# A nanobody against an alphaproteobacterial helix-turn-helix protein

The nanobody covers a patch of helices and loops on its target, a helix-turn-helix protein from Alphaproteobacteria. On one side, a tryptophan-bearing loop leads into a helix with two acidic side chains. On the other, a helix ending in lysine and alanine lies near a methionine and the basic tail of the chain.

Target sequence: MISIEQIRAARGLLGWSQTDLAEAAGRSLPTIKRLERESDDGSAVSEDVRDAVRAALEKAGVEFIPENGGGAGVRMRKRKR

Starting nanobody: EVQLVESGGGVVQPGRSLRLSCAASGFFIGANRMHWVRQAPGKGLEWIGNILLNGFARYNPSLKSLVTISRDDSTNTLYLQMNSLRAEDTAIYYCAKERQSGTPSGNIDYFDYWGKGTLVTVSS

Predicted starting complex, target first:
């Protein structure tokens, strides 16, 4: 499961606002704002929202890098396509 | 280097359909809002429509029944399908990339890159 920090970084790589991410993921802006806040009092955003956000970011060219020798990260896919 | 290359223009008879392509390079087409704009001889620019980050298209209301915008993220290509062409649809057709968020609107060019355009002539 990708972290909130990876999501914020991915959005930054694309030059997207939270509104842009909401549009791309098919979710409301308040939902994206909740996702990007650290959890409080157990008010977690559903797995469906995280999956939609991950999918939108990957479709836009982001690769999520797992912890393998270094900490988890994000990068842009090569722009050949 | 960002490039936009339109193709598929030419001479067509009234009532026919035509699909234009816009091949993008240097950026991911799916990460940006993309637009089609046309300019008829001696006229100003007319906005045709765009495709949003979620893949849904929006259209100039006067053209909505005649056009369809789509994109193929795997080939990084934007399309314009035009149906029931009329002589008044004769124009140079451009694809354009919308400037990304993070700057206030109103003071900055809305489109940061344009193609060279492709000419469509509707003539009998």
């Amino acid at each position: 499961m990708i972290s909130i920090e990876q999501i914020r970084a991915a959005r930054g790589l694309l030059g997207w606002s939270q509104t842009d991410l909401a549009e791309a993921a098919g979710r409301s802006l308040p939902t994206i704002k909740r996702l990007e806040r650290e959890s409080d009092d157990g008010s977690a955003v559903s797995e469906d929202v995280r999956d939609a956000v991950r999918a939108a970011l990957e479709k836009a060219g982001v690769e999520f890098i797992p912890e393998n020798g270094g900490g988890a990260g994000v990068r842009m896919r090569k722009r050949k396509r | 280097e960002v490039q936009l290359v339109e193709s598929g223009g030419g001479v067509v008879q009234p009532g026919r359909s035509l699909r234009l392509s816009c091949a993008a390079s240097g950026f991911f087409i799916g990460a940006n809002r993309m637009h089609w704009v046309r300019q008829a001889p001696g006229k100003g620019l007319e906005w045709i429509g765009n495709i949003l980050l979620n893949g849904f298209a929006r259209y100039n209301p006067s053209l909505k029944s005649l056009v369809t915008i789509s994109r193929d993220d795997s080939t990084n290509t934007l399309y314009l399908q035009m149906n029931s062409l009329r002589a008044e649809d004769t124009a140079i057709y451009y694809c354009a990339k919308e400037r990304q968020s993070g700057t206030p609107s109103g003071n900055i060019d809305y489109f940061d890159y344009w193609g060279k355009g492709t000419l469509v002539t509707v003539s009998s």

Residues are numbered sequentially along each chain, without an antibody numbering scheme. Structures and outcomes alike are computed rather than measured, with each effect drawn from a comparison of modelled interfaces. Every candidate is built on and compared with the best design so far, called the reference.

## 1. I29V

The CDR1 swap I29V is predicted to be harmless, ranking about level with the starting design. Neither side chain keeps a steady contact with the target, which probably explains why losing a methyl group matters so little. The reference keeps I29.

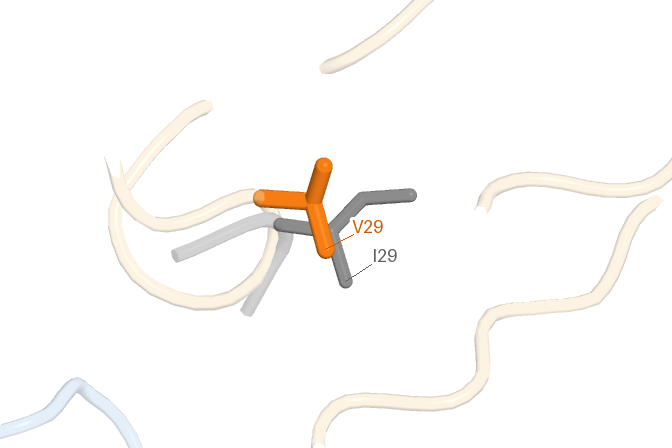
I29V, with the old side chain gray and the new one orange; target residues, blue in close-ups, are too distant to appear here. Throughout, dashed lines are the polar contacts of just the one model drawn; the text counts only contacts that most of the models share.

## 2. Q100L and S101D

Together, Q100L and S101D in CDR3 rank far lower. In the reference, Q100 hydrogen-bonds to the backbone of target L14, and S101 to target D20. The candidate cannot be placed reliably. Leucine has no polar group, and aspartate would bring a negative charge toward D20, so either swap could contribute. Neither is kept.

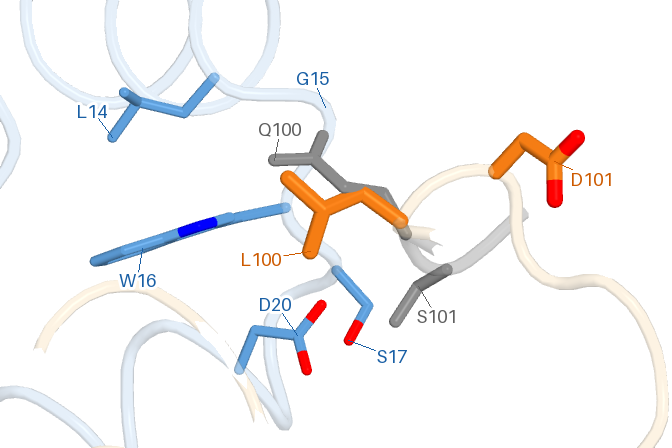
Q100L and S101D beside target L14, G15, W16, S17 and D20.

## 3. Q100P and F111L

With Q100P and F111L, both in CDR3, predicted affinity increases. Position 100 trades its hydrogen bond to target L14 for packing against target G15, and the backbone of binder S101 gains a hydrogen bond to target D20. Position 111 has no lasting contact before or after. Proline may stiffen the loop in a useful shape, although neither swap is tested alone. This candidate becomes the reference.

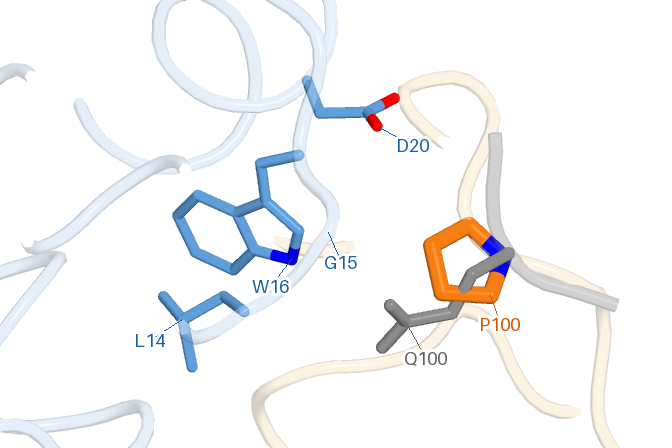
Q100P with target L14, G15, W16 and D20.

## 4. F28N and N54S

Pairing F28N in CDR1 with N54S in CDR2 is predicted to impair binding severely. F28 normally lies against target A60, G61, M76, R77 and R79, while N54 rests on target E23 and A24. No convincing complex emerges. A small polar asparagine probably cannot cover the ring's broad footprint, though serine may share the blame. The reference stands.

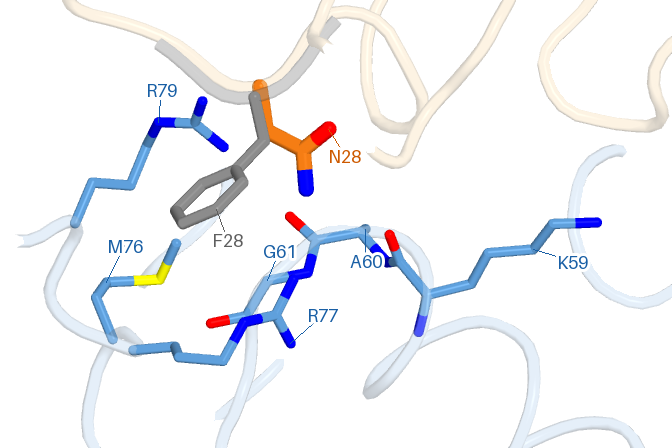
F28N overlaid on the earlier pose, among target K59, A60, G61, M76, R77 and R79.

## 5. S101V and G102S

The neighbouring CDR3 swaps S101V and G102S rank much worse and are dropped. S101's hydrogen bonds to target S17 and D20 give way to a valine that only grazes target G15, and position 102 loses its backbone-to-backbone bond with G15. Binder L52 and P100 also lose their packing. The loop may need the serine hydroxyl, glycine's flexibility, or both.

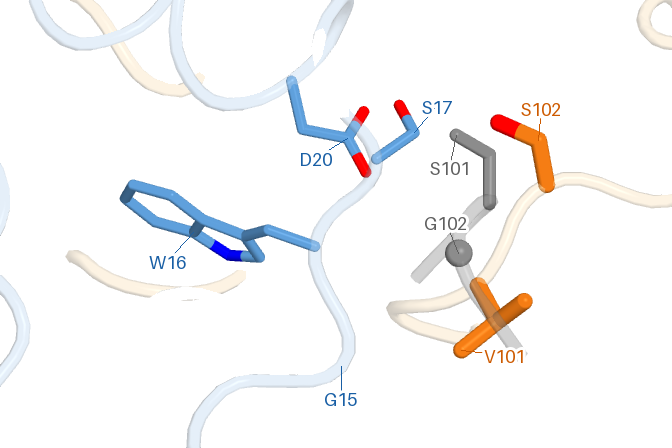
S101V and G102S near target G15, W16, S17 and D20.

## 6. R33K and L53V

Predicted affinity decreases sharply with R33K in CDR1 and L53V in CDR2. R33 forms salt bridges with target D20 and E23. L53 nestles among target W16, D20, E23 and A24, with its backbone hydrogen-bonded to E23. Shortening both side chains leaves the binder's placement uncertain, perhaps because both grip the same helix. Neither swap carries forward.

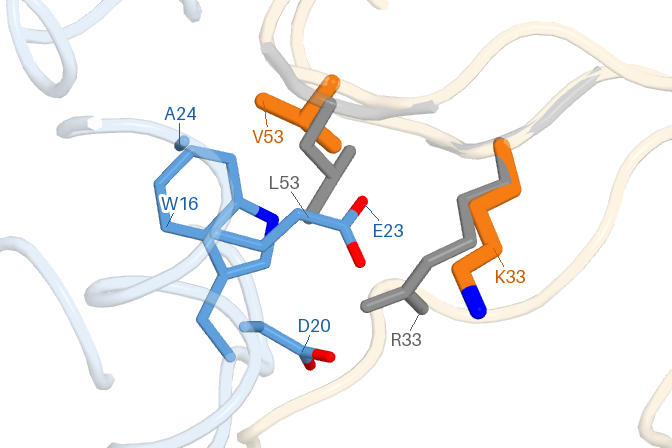
R33K and L53V laid onto the earlier pose, with target W16, D20, E23 and A24.

## 7. R33K

On its own, R33K also ranks far lower, so arginine stays. This single swap is enough to leave the complex without a dependable arrangement. Lysine keeps the positive charge, which suggests that bridging target D20 and E23 takes the reach and forked tip of arginine.

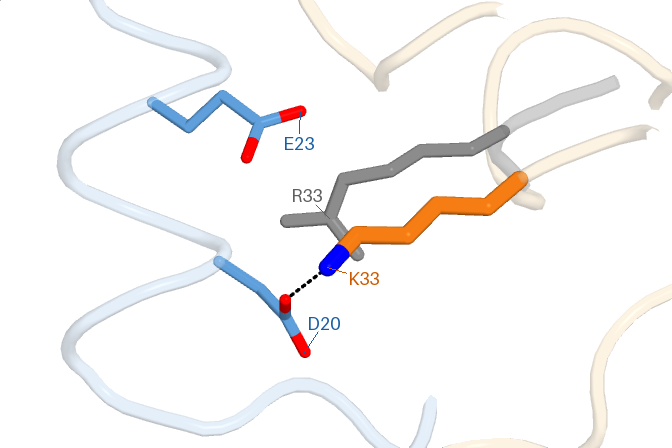
R33K facing target D20 and E23.

## 8. F28H and L52H

F28H in CDR1 plus L52H in CDR2 is predicted to be very harmful. The reference sets F28 on the patch around target A60 and M76, and L52 against target E23, whereas the candidate has no trustworthy fit. Histidine may be too polar for one or both packing roles. Both swaps are discarded.

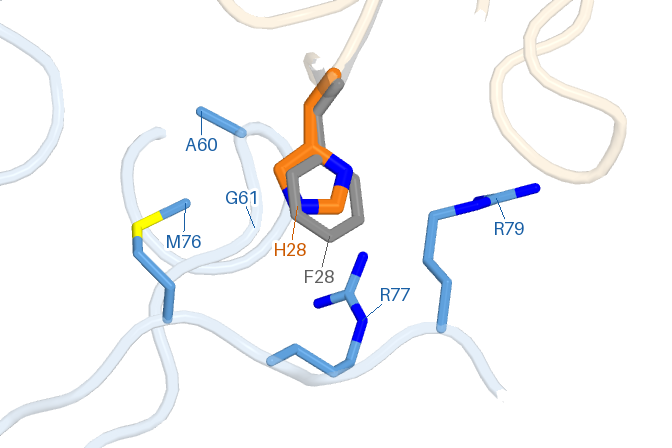
F28H superimposed on the earlier pose, beside target A60, G61, M76, R77 and R79.

## 9. N54G

The CDR2 swap N54G ranks far worse, and the reference is unchanged. Glycine removes the side chain that leans on target E23 and A24, and the binder finds no clear position. Lost packing and a looser loop are both plausible causes.

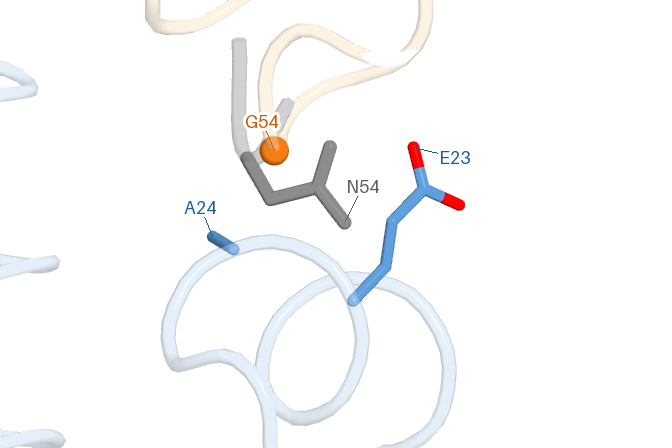
N54G next to target E23 and A24.

## 10. A31I

A31I in CDR1 is predicted to impair binding. The backbone hydrogen bond to target W16 survives, but the side chain now meets target L14 instead of A60, and binder S101 loses its backbone bond to target D20. The branched isoleucine may nudge the binder out of alignment. A31 is retained.

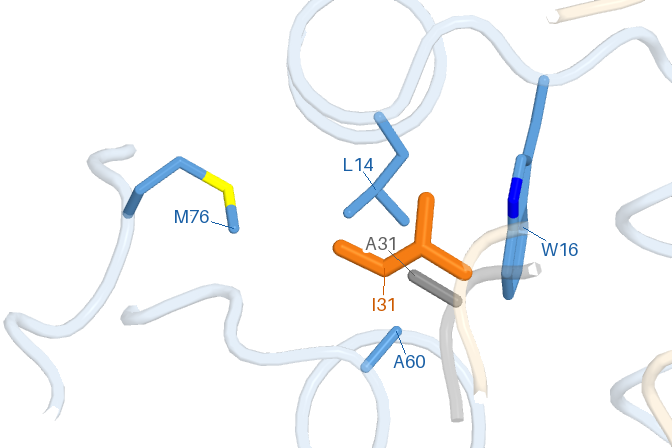
A31I among target L14, W16, A60 and M76.

## 11. S101N

With S101N in CDR3, predicted affinity decreases. Asparagine holds none of serine's hydrogen bonds to target S17 and D20, and binder P100 and G102 lose their contacts with target G15. Polarity alone seems insufficient at a site that may only have room for a small hydroxyl. Serine stays.

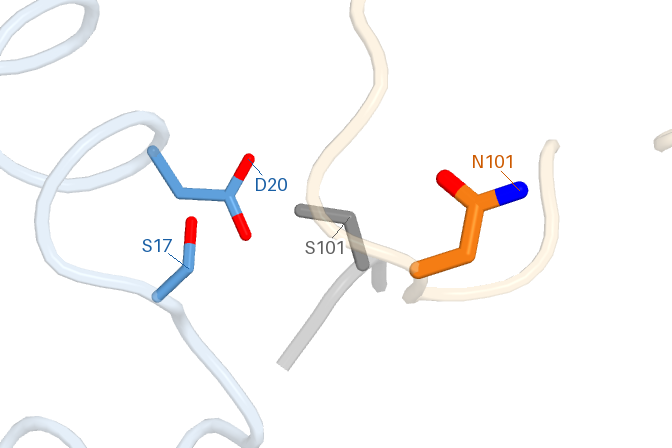
S101N beside target S17 and D20.

## 12. L53I and S101D

The candidate carrying L53I in CDR2 and S101D in CDR3 ranks far lower and is set aside. Its docking is too uncertain to assign contacts. Isoleucine branches nearer the backbone and may fit poorly beside target W16, while aspartate could repel target D20. Both candidates with S101D fare badly, but neither isolates it.

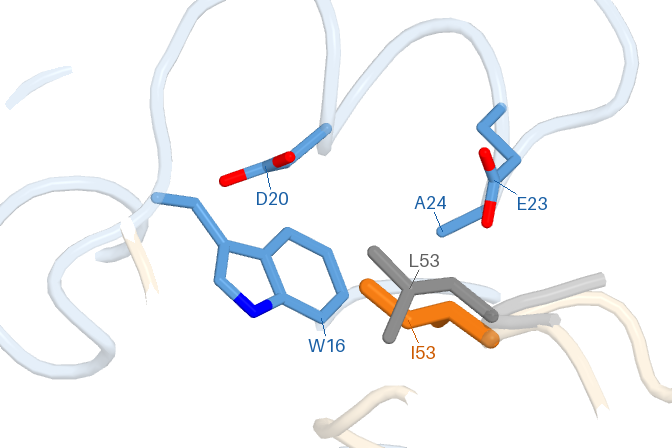
L53I placed on the earlier pose, with target W16, D20, E23 and A24.

## 13. N54Y

N54Y in CDR2 is predicted to be strongly harmful and is not kept. Asparagine's packing against target E23 and A24 gives way to an ill-defined complex. Since glycine also does poorly here, the position appears to suit asparagine's intermediate size or its particular geometry.

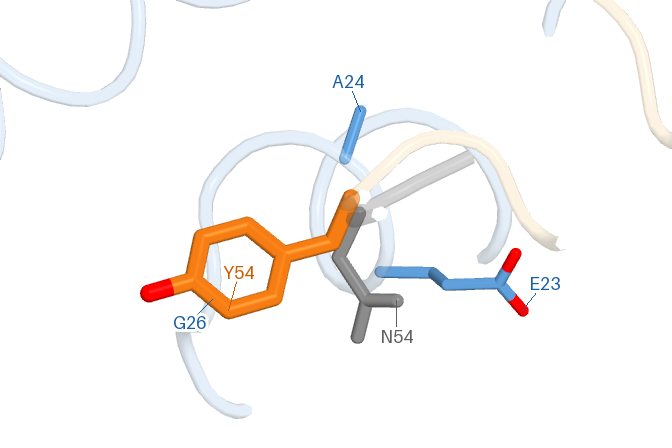
N54Y overlaid on the earlier pose, near target E23, A24 and G26.

## 14. L52N

The CDR2 swap L52N ranks lower, so leucine remains. Asparagine still touches target E23, but binder S101 loses its backbone hydrogen bond to target D20. The cost may be indirect, as the local contact does not explain it.

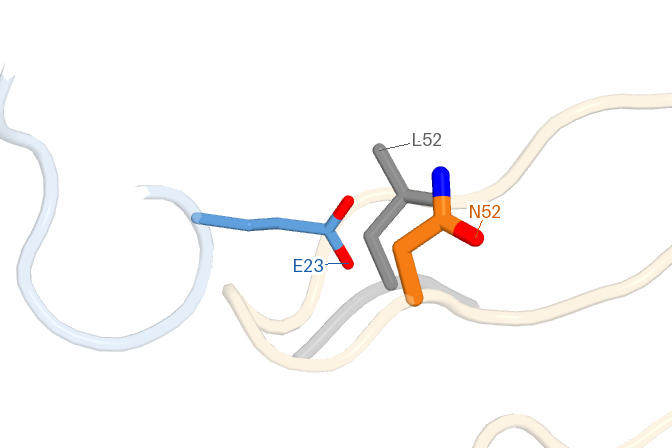
L52N against target E23.

## 15. G30A and N54D

Combining G30A in CDR1 with N54D in CDR2 is predicted to impair binding greatly. G30 only brushes target W16 and A60, while N54 sits against target E23 and A24. The candidate yields no reliable binding mode. Repulsion between aspartate and E23 is a reasonable suspect, though this pair cannot separate the swaps. The reference holds.

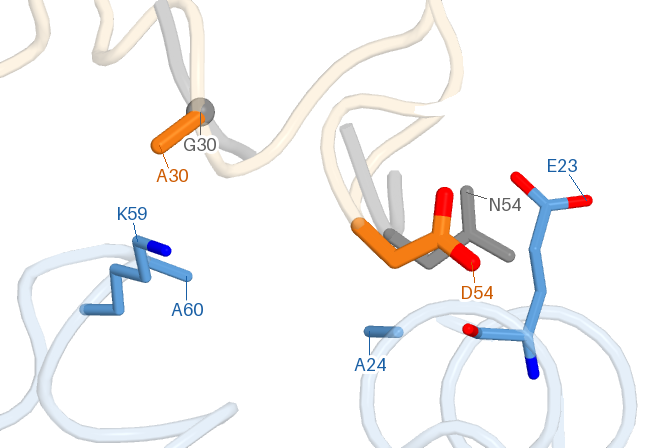
G30A and N54D mapped onto the earlier pose, with target E23, A24, K59 and A60.

## 16. A31M and L53N

A31M in CDR1 with L53N in CDR2 ranks much worse, and neither is adopted. The model cannot settle where this binder sits. Methionine may crowd alanine's place at target A60, and asparagine would put a polar group where leucine covers target W16 and A24.

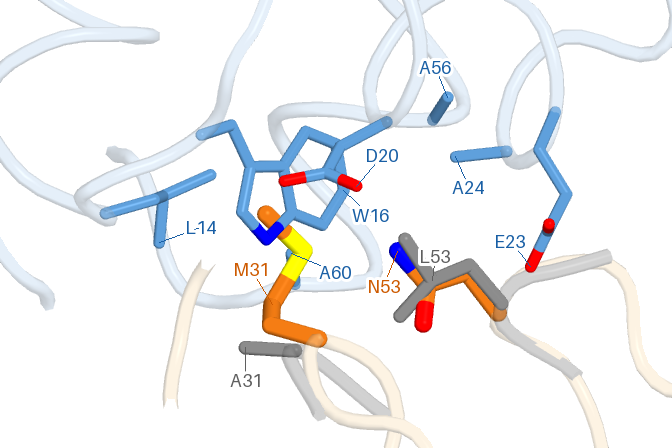
A31M and L53N on the earlier pose, with target residues including W16, D20, E23, A24 and A60.

## 17. L53F and S101Y

With L53F in CDR2 and S101Y in CDR3, predicted affinity decreases steeply. The reference has L53 tucked against target W16 and the acidic helix, and S101 bonded to target S17 and D20. The candidate's orientation is unresolved, possibly because one or both rings are too bulky. Both swaps are left behind.

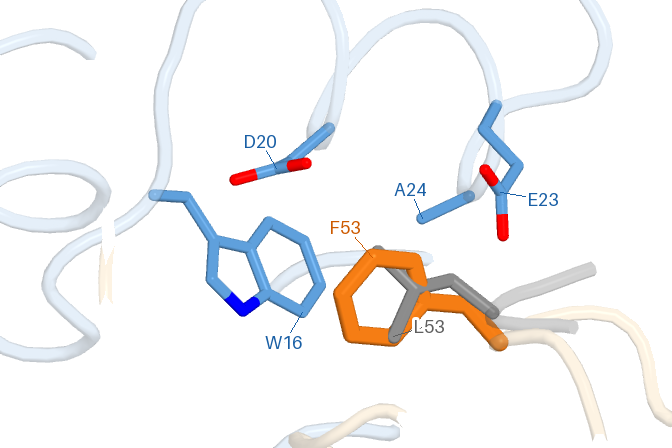
L53F beside target W16, D20, E23 and A24.

## 18. G30L

G30L in CDR1 is predicted to improve binding. Where glycine only skims target W16 and A60, leucine rests against target K59. The hydrocarbon stem of lysine probably offers a nonpolar surface that glycine cannot reach. This candidate becomes the reference.

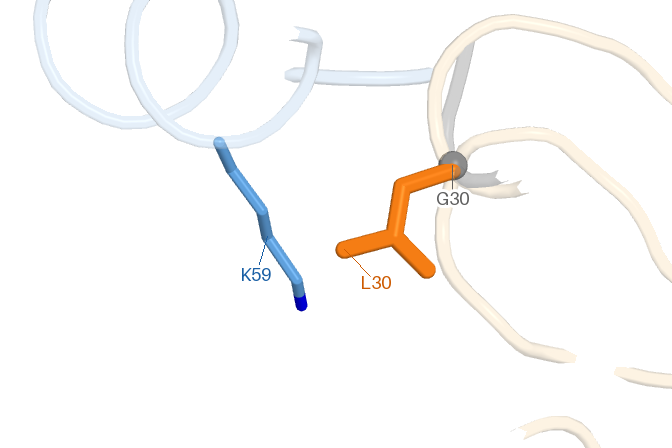
G30L next to target K59.

## 19. F27Y and L30A

The CDR1 pair F27Y and L30A ranks higher and becomes the reference. Y27 lightly touches target R79, where F27 has no steady contact, and A30 still meets target K59. Binder D73 gains packing and recovers a salt bridge with K59, binder N54 regains target A24, and binder F28 loses target M76.

Alanine may leave D73 more room to approach, but neither swap can be credited alone. Its presence here also points toward N54D as the liability in candidate 15.

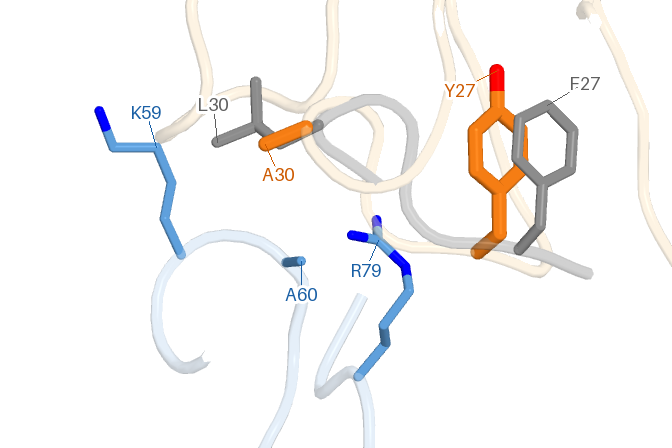
F27Y and L30A with target K59, A60 and R79.

## The resulting design

The best design overall is candidate 19, which carries F27Y, G30A, Q100P and F111L relative to the start. It ranks far better than the starting nanobody, and its interface is predicted with moderate confidence.

Final sequence: EVQLVESGGGVVQPGRSLRLSCAASGYFIAANRMHWVRQAPGKGLEWIGNILLNGFARYNPSLKSLVTISRDDSTNTLYLQMNSLRAEDTAIYYCAKERPSGTPSGNIDYLDYWGKGTLVTVSS

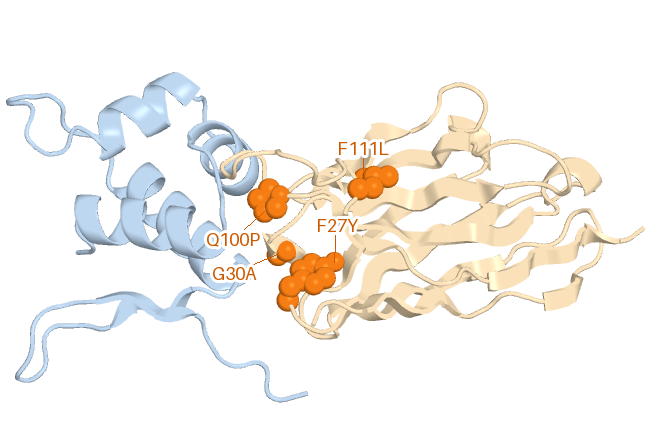
The whole final complex, with the target pale blue, the binder pale orange and the side chains that differ from the start as orange spheres.

## What this target wants from a binder

At the target's acidic helix, the predictions favor arginine at binder position 33 to bridge D20 and E23, leucine at 52 and asparagine at 54. Leucine at 53, beside target W16, and phenylalanine at 28, on the patch from target A60 to R79, also appear important, though both are changed only in paired swaps.

Along the target loop at G15 to S17, the predictions favor a compact CDR3 segment of P100, S101 and G102, with the clearest evidence for serine. In CDR1 they favor a small alanine at 31 and a nonpolar side chain at 30 to meet target K59. The best-ranked combination has alanine there, tyrosine at 27, and framework D73 paired with the lysine's charge.

The single swaps to avoid on these predictions are R33K, N54G and N54Y, followed by the less costly A31I, L52N and S101N. More tentatively, the paired swaps argue against polar replacements for binder F28 or L53, and against acidic side chains at 54 or 101, where they would face the target's own E23 and D20.